Designing an antibody Fv against a Lactobacillales eL8/eL30/eS12/Gadd45 domain protein

The target is a ribosomal protein eL8/eL30/eS12/Gadd45 domain-containing protein from Lactobacillales, and the binder is an antibody Fv.

Target sequence: MVIDQTQKLMNLIGLAMRAGKIITGEELVLKALIAGKLKLVFIASDAGSATTKKLNDKTTYYHVPIHDQLSTEQLTKAIGRPRKIIGINDAGFAKGMVKLM

Starting design: VH: QVQLVESGGGVVRPGRSLRLSCAASGFDLDLYGTNWVRQAPGKGLEWVAYISASGNTIYYRDSVKGRFTISRDDSKNTLYLQMNSLRTEDTAVYYCARLMEFLRGSGSFYRYPVVWGLGTTVTVSS VL: DIVMTQSPLSLSVTPGEPASISCRSSQSLVNSKGKDLLDWYLQKPGHSPQLLIYLASNRASGVPDRFSGSGSGTEYTLKISRVEAEDVGVYYCMQSLDTTLTFGQGTKLEIK

Every structure and every change in binding described here is computed, not measured. Residues are numbered sequentially along each chain, rather than by an antibody scheme.

The starting design sits mainly on two loops. In CDR-H1, heavy D28 forms a salt bridge with target K95, heavy L31 lies against the helix bearing target A94, K95 and V98, and heavy Y32 meets target H63 and P65. In CDR-H3, heavy M100 touches target T60, heavy F102 covers target N56 and I66, and heavy L103 makes a backbone hydrogen bond with I66. Light Y54 and S61 rest on target T60 and Y61, respectively. Each new design is made from the best so far, the working design, and compared with it.

1. Heavy N56R leaves predicted binding about the same. In CDR-H2, the asparagine only grazes target K99, whereas the longer arginine hydrogen-bonds to the backbone of target K99 and M101. Meanwhile, heavy L103 loses its contact with target P65 and its backbone bond to I66, so gain and loss may cancel. The starting design stays.

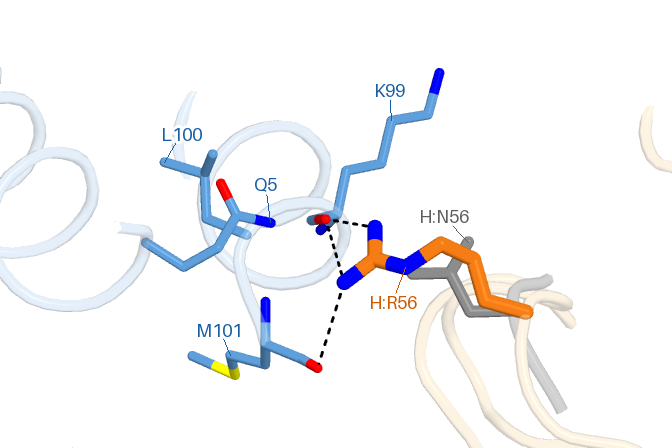
Heavy N56R beside target K99, L100 and M101, with the old side chain gray, the new one orange and target residues blue. These views use one predicted model apiece and draw its polar contacts as dashes; the description keeps to bonds found in a majority of the models.

2. Heavy M100H/E101G is predicted to improve binding and becomes the working design. The histidine gives up methionine's contact with target T60, but the glycine, replacing a glutamate with no steady partner, makes a backbone hydrogen bond to target I66. Heavy D28 also gains a salt bridge with target K39, while the light chain contacts fall away. Having no side chain may let glycine bring the backbones together, though the two substitutions are not separated here.

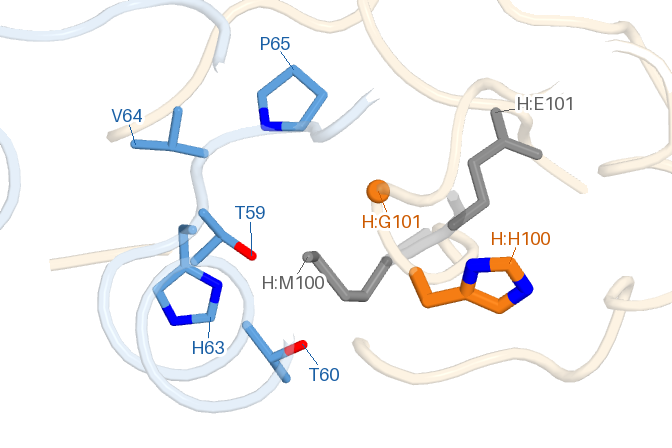
Heavy M100H/E101G with target T59, T60, H63, V64 and P65.

3. Heavy Y32T/G105M is a poorer predicted binder and is set aside. The tyrosine lies on target P65 and hydrogen-bonds to the backbone of H63 and V64; the short threonine keeps none of this. In CDR-H3, methionine finds no steady partner where glycine brushed target Q69. The binder shifts, and heavy G101 loses its bond to target I66. Losing the ring is a plausible cause, but either substitution could contribute.

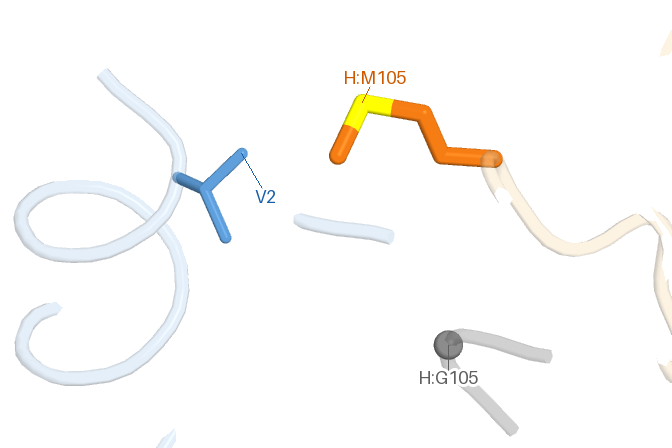
Heavy G105M near target V2, with the old binder laid onto the new pose.

4. Heavy Y32F is predicted to strengthen binding and is carried forward. Removing the hydroxyl ends the hydrogen bonds to the target backbone, but the ring now lies against target H63 and V64 as well as P65. This patch seems to reward close aromatic packing more than hydrogen bonds from a hydroxyl, which must shed water to make them.

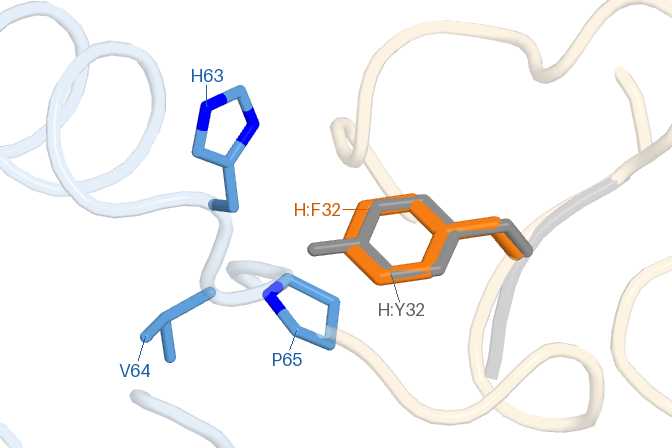
Heavy Y32F with target H63, V64 and P65.

5. Heavy A53P/F102Q is expected to help, and both substitutions join the working design. The glutamine keeps phenylalanine's contact with target I66, leaves target N56 and hydrogen-bonds to target D68, whose carboxylate suits an amide donor. The backbone of heavy G105 also gains a bond to target Q69. Proline, like alanine, hardly reaches target V98, though it may stiffen CDR-H2.

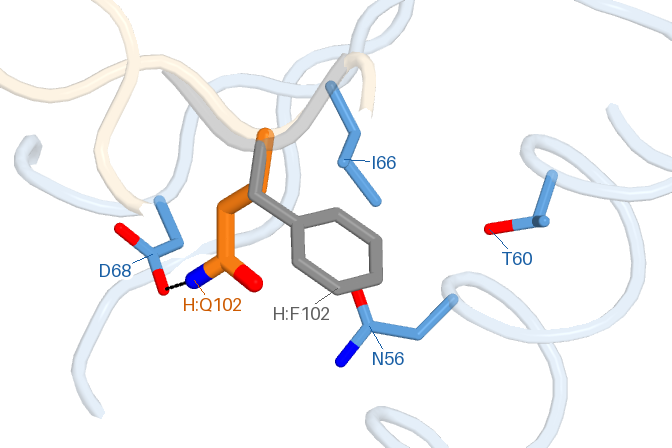
Heavy F102Q among target N56, T60, I66 and D68.

6. Heavy L31D/H100S is predicted to bind far worse and is dropped. The aspartate trades leucine's packing against target K39, A94 and K95 for a salt bridge with K95. The serine loses the hydrogen bond that histidine makes to target T60 in the working design, and heavy Q102 and L103 lose contacts too. A charge pair apparently cannot repay these combined losses.

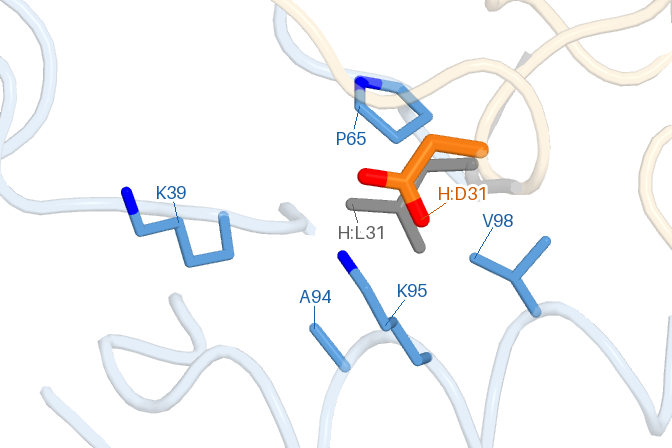
Heavy L31D with target K39, A94, K95 and V98.

7. Heavy F32D/R104F is predicted to weaken binding greatly, so the working design stands. Aspartate only skims the target H63 to P65 stretch that the ring covered. In CDR-H3, arginine rests against target Q69, while the new phenylalanine scarcely meets it. A small charged group is probably a poor stand-in for the ring at heavy 32, although both positions lose packing.

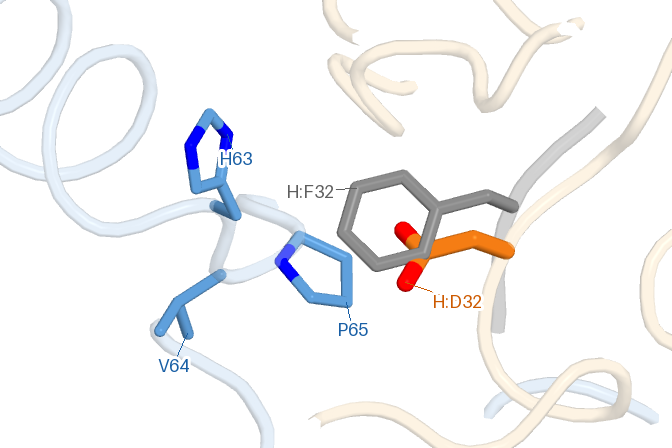
Heavy F32D beside target H63, V64 and P65.

8. Heavy Q102F/G105S is expected to hurt and is not kept. Phenylalanine regains target N56 but cannot hydrogen-bond to D68, and serine lacks glycine's backbone bond to target Q69. This supports a role for polar contacts along this target loop, without showing which bond matters more.

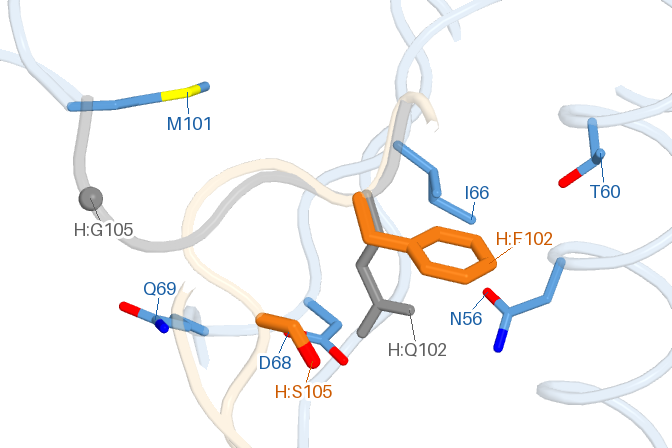
Heavy Q102F/G105S with target N56, I66, D68 and Q69.

9. Heavy L31V is predicted to impair binding, and leucine stays. Valine still touches target A94, but contacts P65 and V98 in place of K39 and K95. Even a new salt bridge from heavy D74 to target K95 does not compensate. Being nonpolar seems insufficient here: leucine's extra reach may be needed to meet the lysines, whose long hydrocarbon stems offer packing surface.

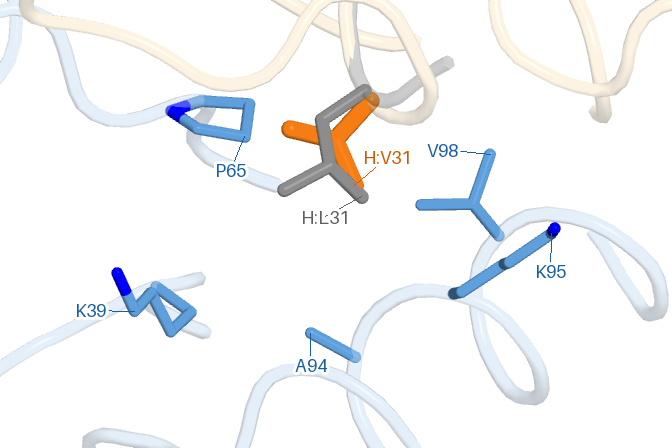
Heavy L31V among target K39, P65, A94, K95 and V98.

10. Heavy F32W gives a poorer predicted binder and is discarded. Tryptophan covers target H63, V64 and P65 just as phenylalanine does, yet heavy H100 loses its bond to target T60 and heavy L103 its packing against I66. The larger ring may disturb the seating of the neighboring CDR-H3.

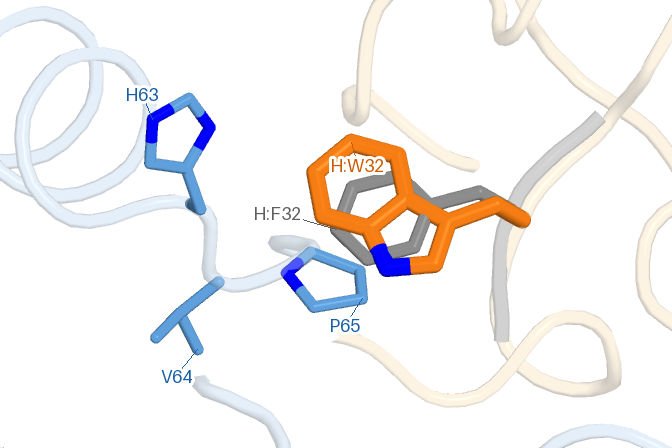
Heavy F32W with target H63, V64 and P65.

11. Heavy L31I/light Y54F is predicted to bind much worse and is left behind. Isoleucine meets target P65 and V98 instead of K39, A94 and K95, and the salt bridge from heavy D28 to target K39 disappears. Neither ring at light 54 has a steady target contact. The resemblance to valine suggests that branching next to the backbone fits poorly at heavy 31, though the light substitution may share the cost.

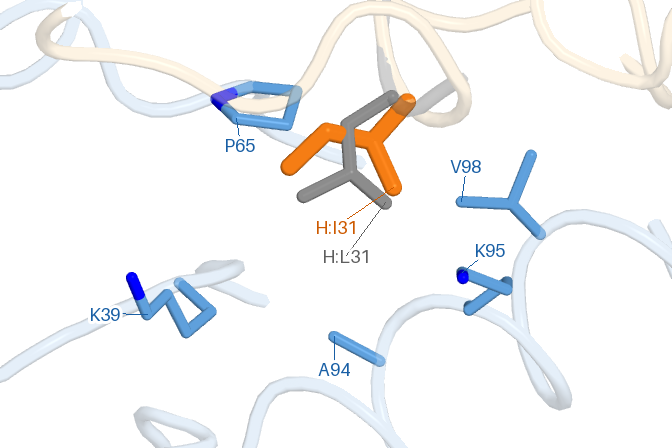
Heavy L31I among target K39, P65, A94, K95 and V98.

12. Heavy G101W is expected to hurt badly, so glycine is retained. Tryptophan reaches target M101 but forfeits the backbone bond to I66, and heavy L103 stops packing against that same target residue. Heavy D28 switches its salt bridge from target K39 to K95. This single substitution suggests that bulk here prevents CDR-H3 from lying closely along the target.

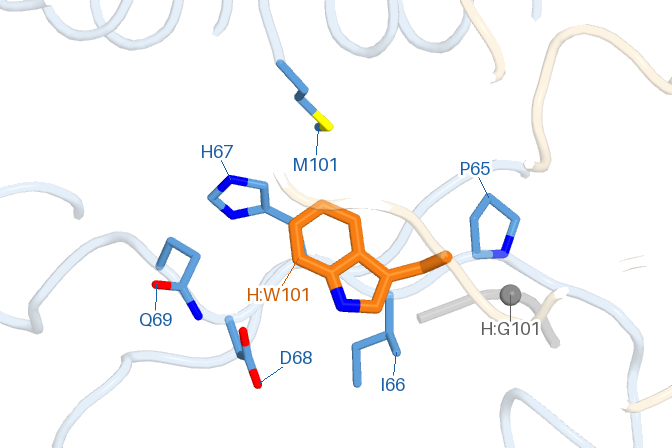
Heavy G101W with target P65, I66, D68 and M101.

13. Heavy P53G/G101P is a far poorer predicted binder and is not adopted. Proline at heavy 101 keeps a backbone bond to target I66 and adds packing against T60 and P65, while glycine at heavy 53 loses a faint touch on target V98. The links from heavy G105 to target Q69 and heavy D28 to target K39 both break. Stiffening one loop and loosening the other could each be responsible.

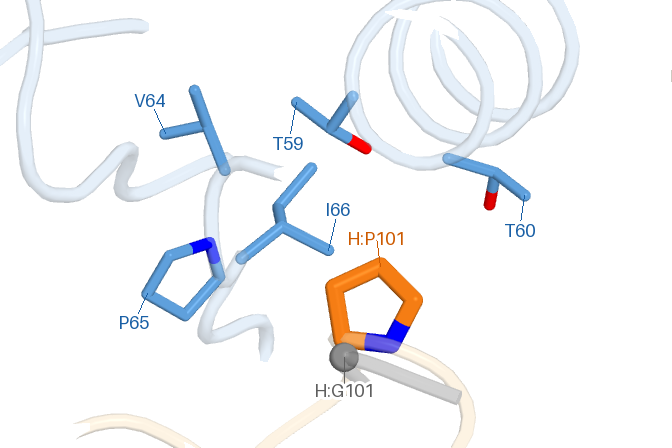
Heavy G101P beside target T60, P65 and I66.

14. Heavy G101Q/G105Y is predicted to impair binding severely, and both glycines stay. Glutamine preserves the backbone bond to target I66 and touches P65. Tyrosine exchanges the bond to target Q69 for packing against target V2, T6 and H67, while heavy L103 loses its packing on I66. The added contacts do not explain the outcome; perhaps the loop needs shapes that glycine adopts most easily.

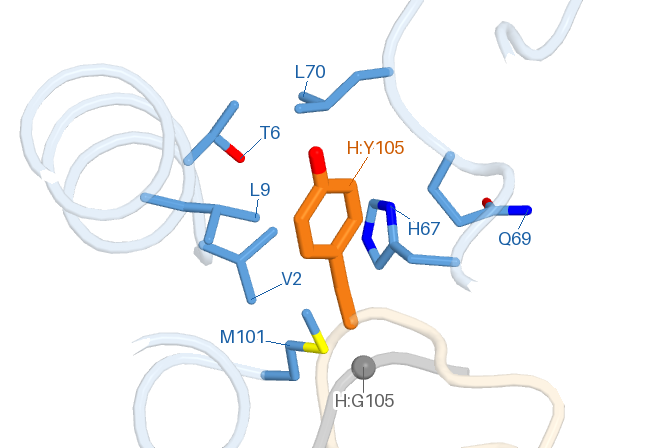
Heavy G105Y with target V2, T6, H67 and Q69.

15. Heavy S54G/G101M is predicted to weaken binding sharply and is also dropped. Heavy 54 is only marginally in contact either way. Methionine leans on target I66 without glycine's backbone bond, the binder shifts, and heavy Q102 loses both target I66 and D68. Crowding at heavy 101 is again a reasonable inference, though it is not isolated here.

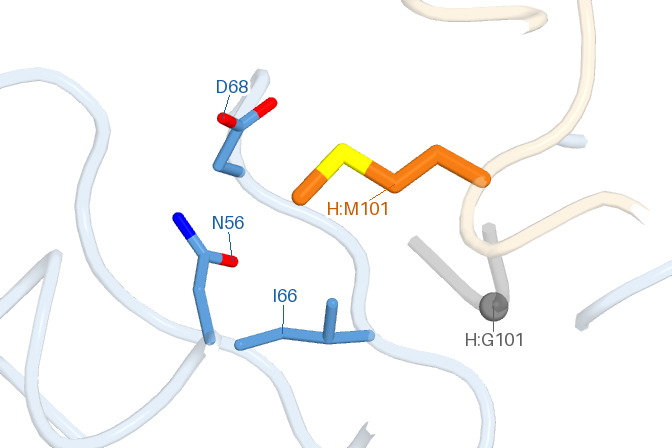
Heavy G101M near target N56, I66 and D68, with the old binder laid onto the new pose.

16. Light Y54D is predicted to bind better and becomes the working design. At this framework position, neither the outgoing tyrosine nor the aspartate holds a steady contact with the target, so the contacts leave the gain unexplained.

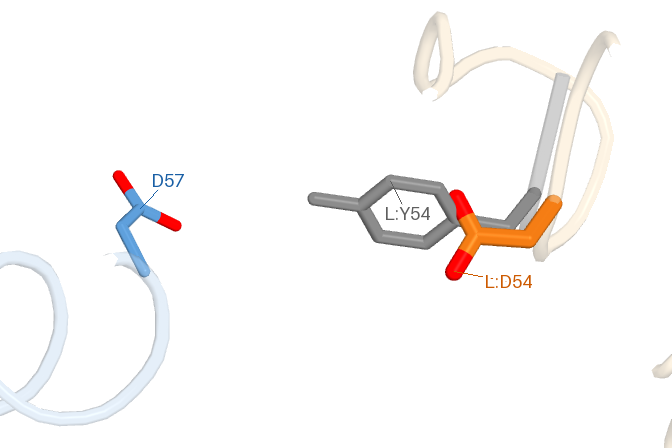
Light Y54D with target D57.

The best design overall carries heavy Y32F/A53P/M100H/E101G/F102Q and light Y54D. It is a far better predicted binder than the start, and its interface is modelled with confidence.

Final design: VH: QVQLVESGGGVVRPGRSLRLSCAASGFDLDLFGTNWVRQAPGKGLEWVAYISPSGNTIYYRDSVKGRFTISRDDSKNTLYLQMNSLRTEDTAVYYCARLHGQLRGSGSFYRYPVVWGLGTTVTVSS VL: DIVMTQSPLSLSVTPGEPASISCRSSQSLVNSKGKDLLDWYLQKPGHSPQLLIDLASNRASGVPDRFSGSGSGTEYTLKISRVEAEDVGVYYCMQSLDTTLTFGQGTKLEIK

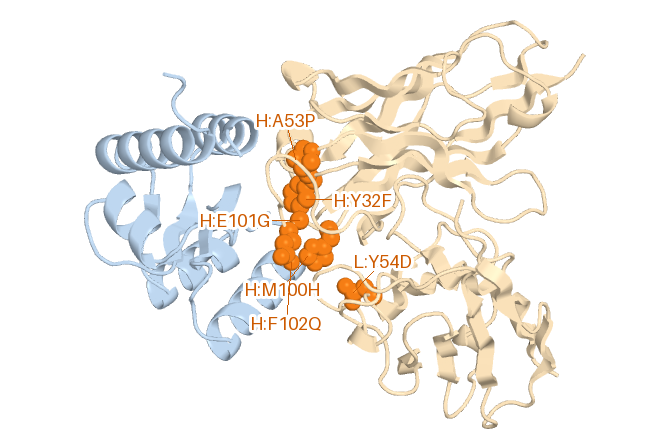
The whole final complex, with the target pale blue, the binder pale orange and side chains that differ from the start as orange spheres.

The predictions favor an interface carried by CDR-H1 and CDR-H3. In CDR-H1, they favor leucine at heavy 31 against target K39 and the A94 to V98 helix, and phenylalanine at heavy 32 over target H63 to P65. Beside these, heavy D28 and D30 pair with target K39 and K95. In CDR-H3, they favor glycine at heavy 101, which joins heavy L103 in backbone bonding to target I66. Glutamine at heavy 102 for target D68 and glycine at heavy 105 for target Q69 also appear useful, although that evidence comes from paired substitutions. Aspartate is preferred to tyrosine at light 54 for no evident structural reason.

The predictions argue against valine, isoleucine or aspartate at heavy 31, a small polar residue or an oversized ring at heavy 32, and every alternative to glycine tried at heavy 101. New side-chain contacts are not expected to pay when they unsettle the fit along the target loop from H63 to Q69.